Computed Effects of Mutations in a Minibinder Against a Putative Endonuclease from Ignavibacteria

The target is a putative endonuclease from Ignavibacteria, possibly one domain of the full protein.

Target sequence: MKEYYVYILQSMNNDKTYVGQTENLERRLKEHNSGKTSYTAKYVPWKIVYFEKYSTREESLKREKYLKSSAGRRFIKVLLNTNCPGSSVDRAAVS

Starting minibinder: NRRSRRRAEAARRALLRRLSRATMSSGDGASIGAAMSEAVEILQSGEPPARLARRVERVLDRRLADLPELRREAKRAFARIFFQ

Folding the sequences together gives this model.
Amino acid sequence: MKEYYVYILQSMNNDKTYVGQTENLERRLKEHNSGKTSYTAKYVPWKIVYFEKYSTREESLKREKYLKSSAGRRFIKVLLNTNCPGSSVDRAAVS
Amino acid sequence: NRRSRRRAEAARRALLRRLSRATMSSGDGASIGAAMSEAVEILQSGEPPARLARRVERVLDRRLADLPELRREAKRAFARIFFQ
Repeated sequence: MKEYYVYILQSMNNDKTYVGQTENLERRLKEHNSGKTSYTAKYVPWKIVYFEKYSTREESLKREKYLKSSAGRRFIKVLLNTNCPGSSVDRAAVS
Repeated sequence: NRRSRRRAEAARRALLRRLSRATMSSGDGASIGAAMSEAVEILQSGEPPARLARRVERVLDRRLADLPELRREAKRAFARIFFQ
């Protein structure tokens, strides 16, 4: 049975987040961190901070579209403020 | 009032923390993701506290019907803070 993932990346060096869909989380994360994907290369390295699993591609793409919408961005802010205290300011990176 | 809003915000954070850990440790992301999104929308609606609580609990009962242990844990995490 094929599995589809919707995921959220957070840059380890700043506040940037990225929403994507894939059939293989580990492969996709490595691709983002290799610097070969144009947008995400600017903010490497990335970590997966959240994902959801789906049994159909249609459902996963629908969820990805939602998470990329303004309502989804608001949900992501709430989610990441819960799971990543101080995410707007990384104390190790603050000058 | 400010105390009510702070409790709702804290309860939302506790609920999301519990559910996001569960979604990343299991294959039930579709149900858990929907529960989180709907709960956030309800808790940001501005409705009176009692109505918010009933609506959140109905979402958890519906979306997590097949995950009874998680449903109970999520309801406890939410209620412990929201009704303090």

Both the structures and the effects described here are computed by a structural model; they are likely, but none has been verified by measurement.

1. The first mutant carries M24Y, made in the starting design, which serves as the first template. The M24Y mutation is predicted to compromise affinity for the target severely, so the template is unchanged. M24 sits on helix 1 of the binder, where its flexible, nonpolar side chain rests against the target's F51, a strand residue. With tyrosine there, the model no longer places the binder confidently. A likely reason is size: the bulky, rigid ring may not fit the space that methionine fills.

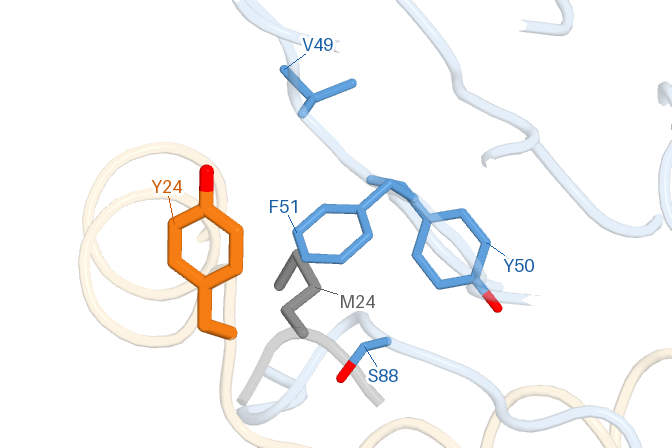
Close-up of M24Y, with the old side chain in gray, the new one in orange and the target's V49, Y50, F51 and S88 in blue. The close-ups each come from a single predicted structure, whose polar contacts are dashed; the text counts only contacts that most of the models share.

2. The next mutant combines R13L, L16F and V40A. If the binder undergoes these three mutations, its complex with the target is expected to form far less readily, and the template stays as it was. In the template, R13 and L16 on helix 1 both contact the target's T82, L16 also reaches V78, and V40 on helix 2 covers F75 and V78. The mutant has no reliable placement, so its new contacts cannot be read. Trimming V40 to alanine removes nonpolar surface, which may contribute, but the three changes are not separated.

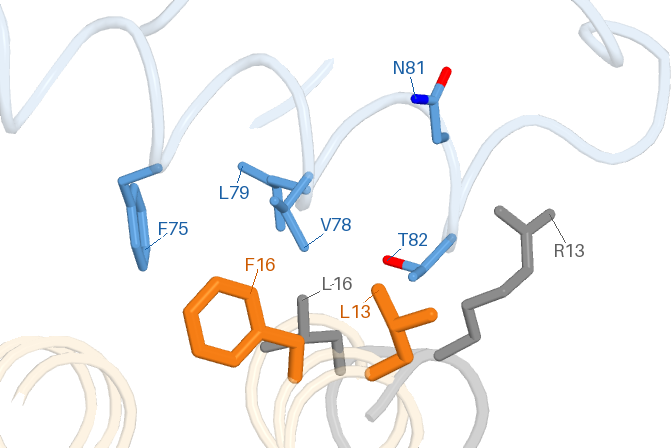
Close-up of L16F and R13L, with the target's F75, V78, L79, N81 and T82.

3. This mutant brings together M24Q, S37A and Q44D. Its affinity probably sinks far below that of the template, which is retained. M24 contacts the target's F51. S37, on helix 2, hydrogen-bonds to the target's R63 and touches Y66, while Q44, further along the same helix, only grazes V78. The model gives no dependable pose for the mutant. Alanine cannot make the side-chain hydrogen bond that serine can, so the loss of the R63 contact is a plausible factor, though M24Q and Q44D remain possible contributors.

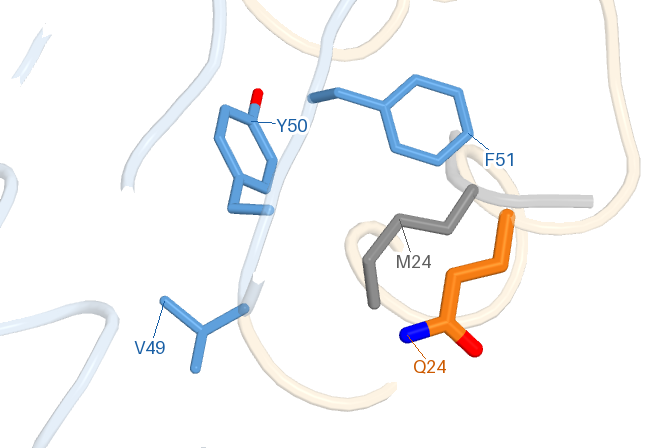
Close-up of M24Q, with the variant laid onto the earlier design's pose and the target's V49, Y50 and F51 shown.

4. S20L, G27K and M36L were evaluated together for their effect on binding to the target, and the predicted call is strongly unfavorable. The template does not change. S20 on helix 1 packs against the target's Y50 and hydrogen-bonds to N83; M36 on helix 2 lies against Y50 and F75; G27, in the loop between these helices, comes close to K53. The mutant's position on the target is uncertain. Leucine cannot replace serine's hydrogen bond, and a lysine at 27 would bring positive charge towards the positive K53. Either could matter, and the combination does not say which does.

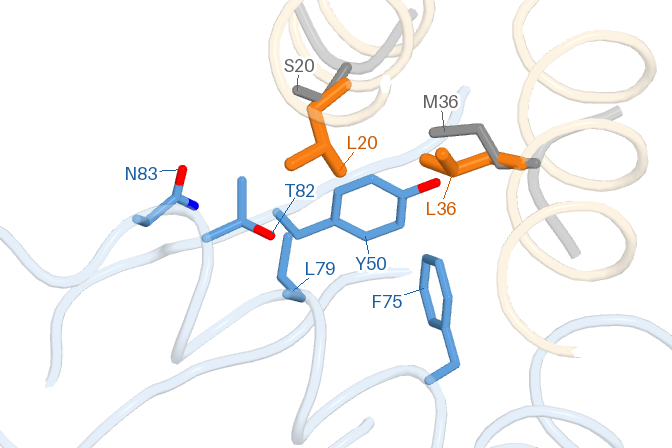
Close-up of S20L and M36L, with the target's Y50, F75, L79, T82 and N83.

5. The next mutant has the single mutation E41K. This mutation is predicted to compromise affinity for the target severely, and the template is kept. E41 is on helix 2, at the margin of the interface, where it makes only slight contact with the target's Y66. Lysine reverses the charge at this position, and the model loses confidence in how the binder sits. The mutation is alone, so the predicted loss belongs to it, but so slight a contact does not explain a loss this large.

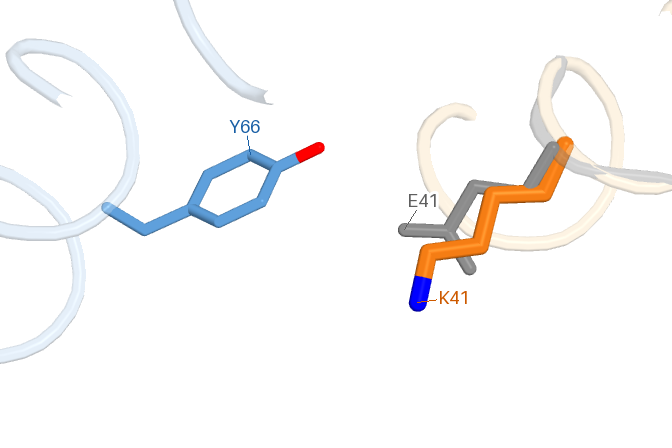
Close-up of E41K, with the variant laid onto the earlier design's pose and the target's Y66 shown.

6. Here the only mutation is L16V. If the binder undergoes L16V, its complex with the target is expected to form more readily, and the mutant becomes the new template. Leucine 16 on helix 1 touches the target's V78 and T82; valine touches L79 and T82 instead. The binder's S37 also gains contact with F75, while R13 loses most of its contact with T82. Valine is nonpolar like leucine but smaller, which may let the helices settle more closely against this part of the target.

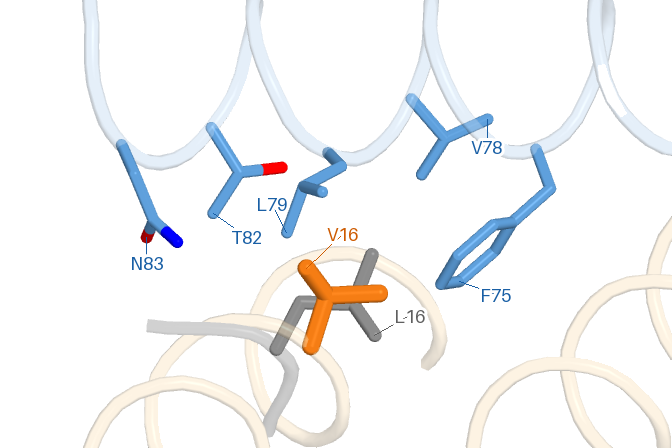
Close-up of L16V, with the target's F75, V78, L79, T82 and N83.

7. This mutant adds R13Y, G27E and M36F to the new template. Its affinity probably sinks far below the template's, so none of the three is carried forward. R13 now barely reaches the target's T82, and G27 lies near K53 without firm contact. M36 is more deeply involved, packing against Y50 and F75. No trustworthy pose emerges for the mutant. Glutamate has the right charge to attract K53, so charge at 27 does not readily account for the loss. The stiffer, bulkier phenylalanine at 36 is one possible cause, not an isolated one.

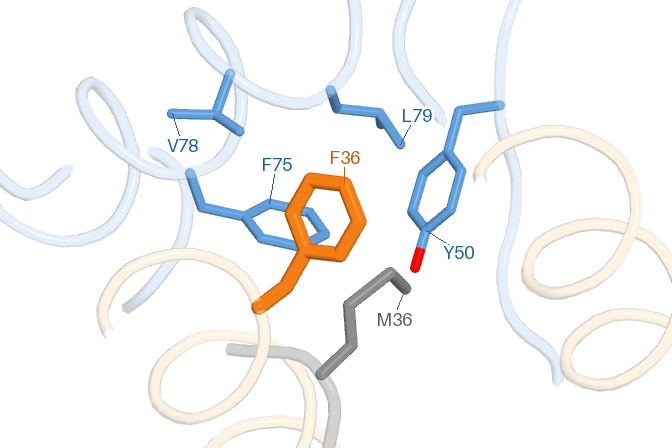
Close-up of M36F, with the target's Y50, F75, V78 and L79.

8. R12N, A30S and V40I were evaluated together for their effect on binding to the target, and the predicted call is strongly unfavorable. The template remains the L16V mutant. R12 on helix 1 lies along the target's V78, A30 at the start of helix 2 meets Y54, and V40 sits over F75 and V78. The mutant cannot be placed with confidence. V40I is a conservative change that adds a little nonpolar bulk, and A30S adds a small polar group. The contacts do not show which mutation is responsible.

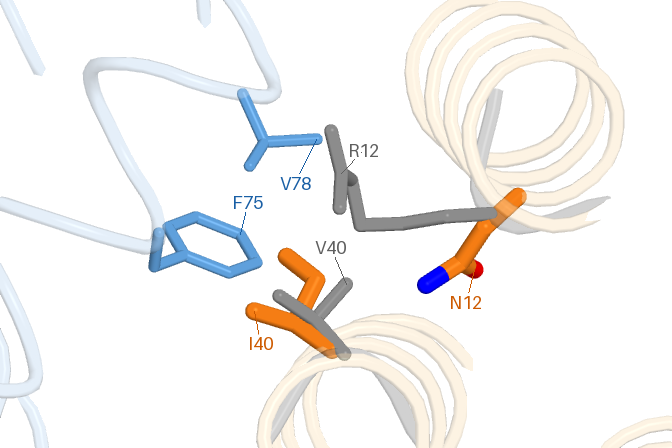
Close-up of V40I and R12N, with the target's F75 and V78.

9. The mutant under test combines A8F, M24Q and A65G. Together these mutations are predicted to compromise affinity for the target severely, and the template is retained. Only M24 touches the target steadily, packing against Y50 and F51. A8, on helix 1, and A65, in a loop, have no steady contact. The model finds no convincing placement for the mutant. Glutamine is more polar than methionine, which could weaken packing against the two aromatic residues, but A8F and A65G might instead disturb the binder itself. The cause stays open.

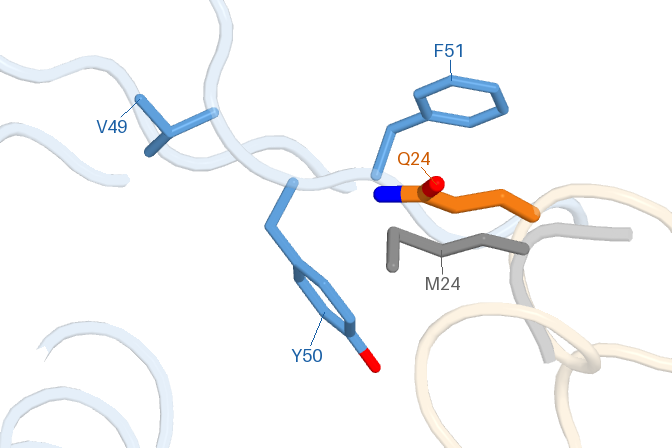
Close-up of M24Q, with the target's V49, Y50 and F51.

10. The next mutant carries I81V alone. If the binder undergoes I81V, its complex with the target is expected to form more readily, and the mutation enters the template. Position 81 is on helix 4, away from the target, and neither isoleucine nor valine makes steady contact with it. The one recorded gain is elsewhere: the binder's E41 now hydrogen-bonds to the target's Y66. The effect must be indirect, perhaps through a small adjustment in how the binder's helices pack, but the contacts do not show the route.

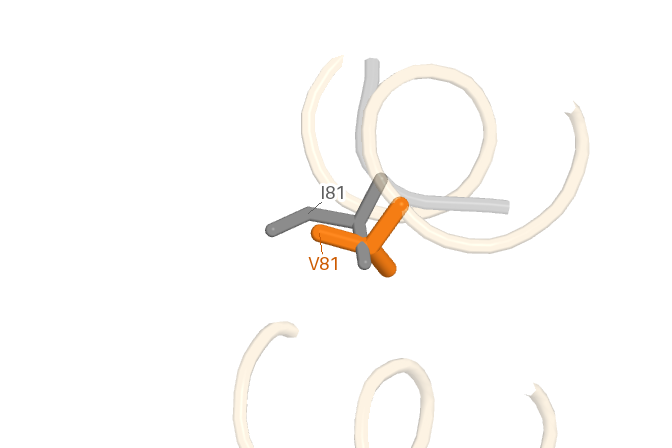
Close-up of I81V, where no target residue is close enough to be drawn.

11. This mutant combines R12A, M24Q and A30P. Its affinity probably stays level with the template's, so the template does not change. A12 only brushes the target's V78, where R12 had packed, and Q24 loses the steady contact that M24 made with Y50 and F51. P30 keeps A30's contact with Y54. The neighboring T23 also loses its contacts with Y50 and E52. Several contacts disappear with no predicted net cost, which suggests that they contribute little or that unseen gains offset them.

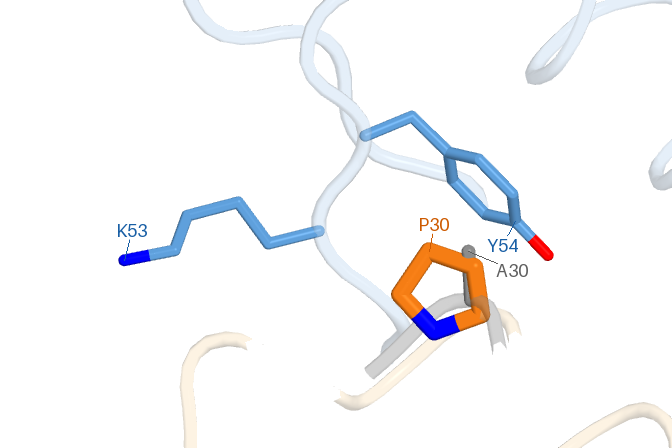
Close-up of A30P, with the target's K53 and Y54.

12. D28F, a single mutation, was evaluated for its effect on binding to the target, and the predicted call is strongly unfavorable. It is not carried forward. D28 lies in the loop between helices 1 and 2 and has no steady contact with the target. Phenylalanine replaces a small, charged side chain with a large, nonpolar one, and the model then fails to settle on a pose. The mutation may upset the loop that joins the two contacting helices, but no lost contact explains the result.

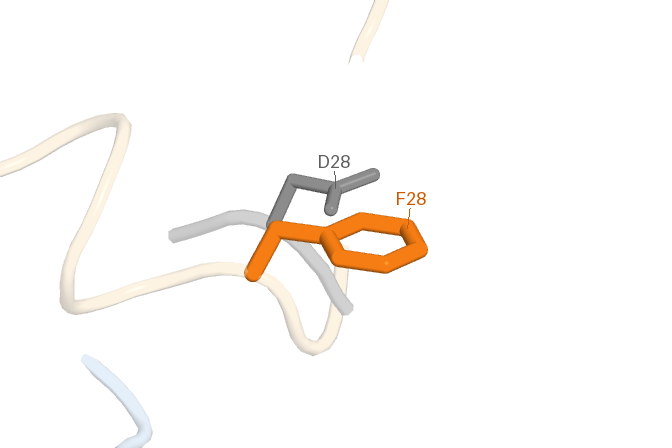
Close-up of D28F, where no target residue is close enough to be drawn.

13. The next mutant combines R12A, T23A and M24Q. Together they are predicted to boost affinity for the target, and all three join the template. A12 loses contact with the target's V78. A23 keeps its contact with E52, gives up Y50, and forms a backbone-to-backbone hydrogen bond with K53. Q24 packs against Y50 and F51, as M24 did. Nearby, G29 gains backbone hydrogen bonds to K53 and Y54, and A30 reaches E59, while M36 loses Y50. The small alanine at 23 may allow this closer approach to the strand, though its effect is not isolated.

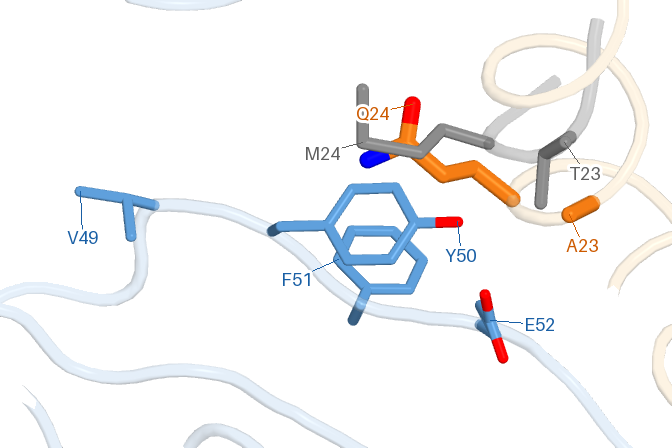
Close-up of T23A and M24Q, with the target's V49, Y50, F51 and E52.

14. Here A30P is made alone in the new template. If the binder undergoes A30P, its complex with the target is expected to form less readily, and the template stands. P30 still packs against the target's Y54 and E59, just as A30 did. What disappears is next door: the backbone hydrogen bonds from the binder's G29 to K53 and Y54. Proline's ring restricts the backbone, so it may pull this stretch out of position even though the side-chain contacts survive.

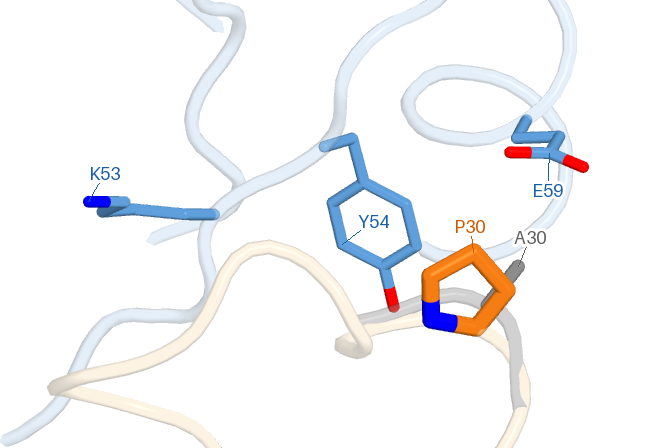
Close-up of A30P, with the target's K53, Y54 and E59.

15. M36F, V40Q and E41V make up the next mutant, all on helix 2. Its affinity probably sinks far below the template's, and none of the three is kept. M36 packs against the target's F75, V40 against F75 and V78, and E41 hydrogen-bonds to Y66. The mutant has no clear pose. Glutamine puts a polar group where valine met a nonpolar patch, and valine at 41 cannot make a side-chain hydrogen bond. Both are plausible causes, but the trial cannot divide the loss among the three.

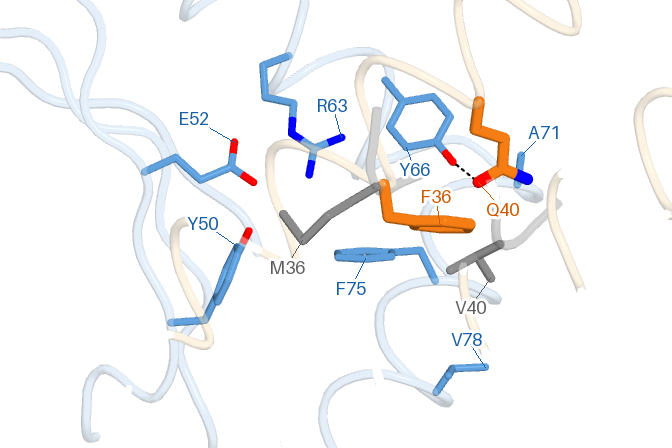
Close-up of M36F and V40Q, with the target's Y50, E52, R63, Y66, A71, F75 and V78.

16. G27D, A30P and D66R were evaluated together for their effect on binding to the target, and the predicted call is favorable. All three enter the template. D27 forms a salt bridge with the target's K53, a natural match of opposite charges. P30 keeps Y54 but loses E59, and R66, in a loop, has no steady target contact. Q24 gains a hydrogen bond to the backbone of F51, and M36 regains Y50. R13, S20 and A23 lose their contacts with T82, Y50 and E52, respectively. Since A30P alone is predicted to hurt, G27D and D66R together appear to more than offset it.

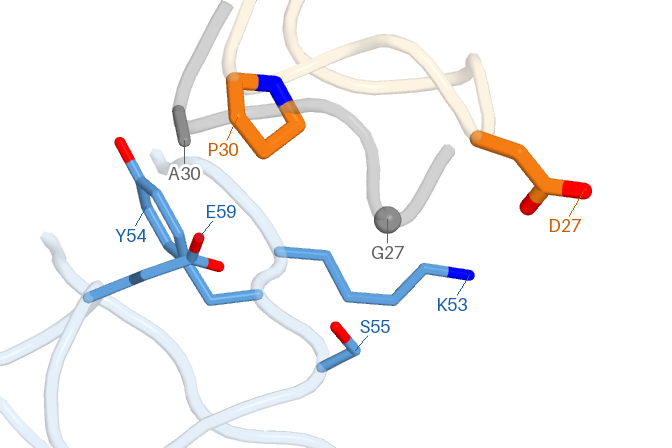
Close-up of A30P and G27D, with the target's K53, Y54, S55 and E59.

17. The next mutant carries A23Y, P30E and S37V. Together they are predicted to compromise affinity for the target severely, so the template stays as it was. The binder shifts to a different pose. Y23 leaves the target's Y50 for V94, and E30 leaves Y54 for Y66. V37 loses the hydrogen bond to R63 and packs against R74, F75 and V78 instead. Valine's side chain cannot form that hydrogen bond, which may help to loosen the original arrangement, but Y23 and E30 could equally be involved.

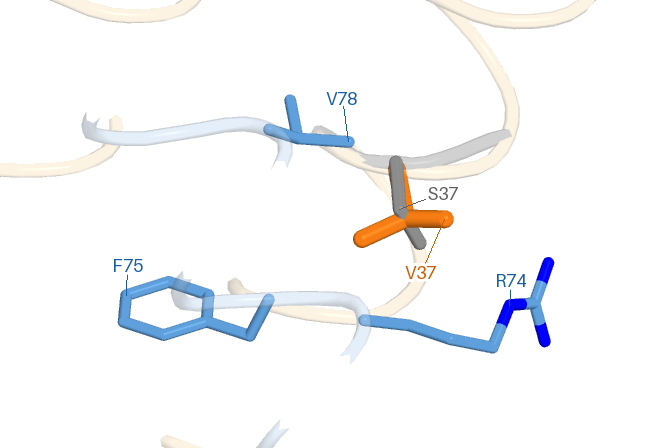
Close-up of S37V, with the old binder laid onto the new pose and the target's R74, F75 and V78 shown.

The best design overall is the mutant from trial 16, which carries R12A, L16V, T23A, M24Q, G27D, A30P, D66R and I81V. Its predicted improvement over the starting design is large, and the model places it with confidence.

Final minibinder: NRRSRRRAEAAARALVRRLSRAAQSSDDGPSIGAAMSEAVEILQSGEPPARLARRVERVLDRRLARLPELRREAKRAFARVFFQ

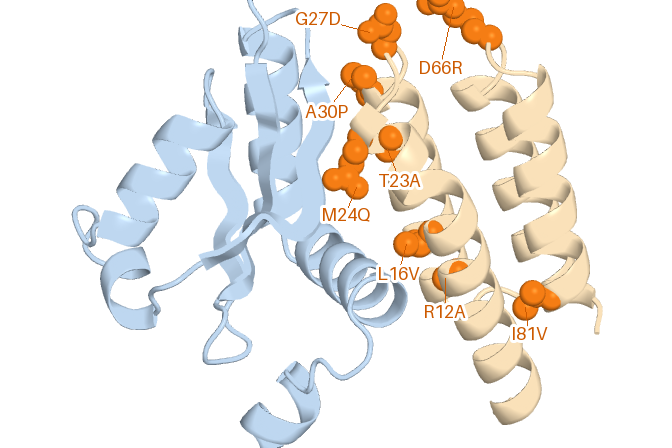
The whole final complex, with the target in pale blue, the binder in pale orange and the side chains that differ from the start as orange spheres.

What this target wants from a binder, as far as the predictions go, is two helices that cover its nonpolar helix surface and reach its strand. On helix 1, they favor a compact nonpolar residue at 16, where valine beside L79 and T82 improves on leucine. They disfavor tyrosine at 24; glutamine there appears in both strong and failed combinations, so its value depends on its surroundings. Alanine at 12 and 23 belongs to a favorable combination, but neither is proven alone. S20 is worth keeping for its hydrogen bond to N83.

On helix 2, the predictions favor keeping M36 against Y50 and F75, V40 against F75 and V78, and S37 hydrogen-bonded to R63. Every substitution tried at these positions falls in a losing combination, so the advice is cautious. E41 is best left alone, since lysine there is costly by itself.

In the connecting loop, aspartate at 27 suits the positive K53, though its benefit is not isolated, and lysine or glutamate appears only in losing combinations. Phenylalanine at 28 is to be avoided. Proline at 30 hurts alone and is tolerated only in some combinations. Finally, I81V shows that a residue far from the target can still matter.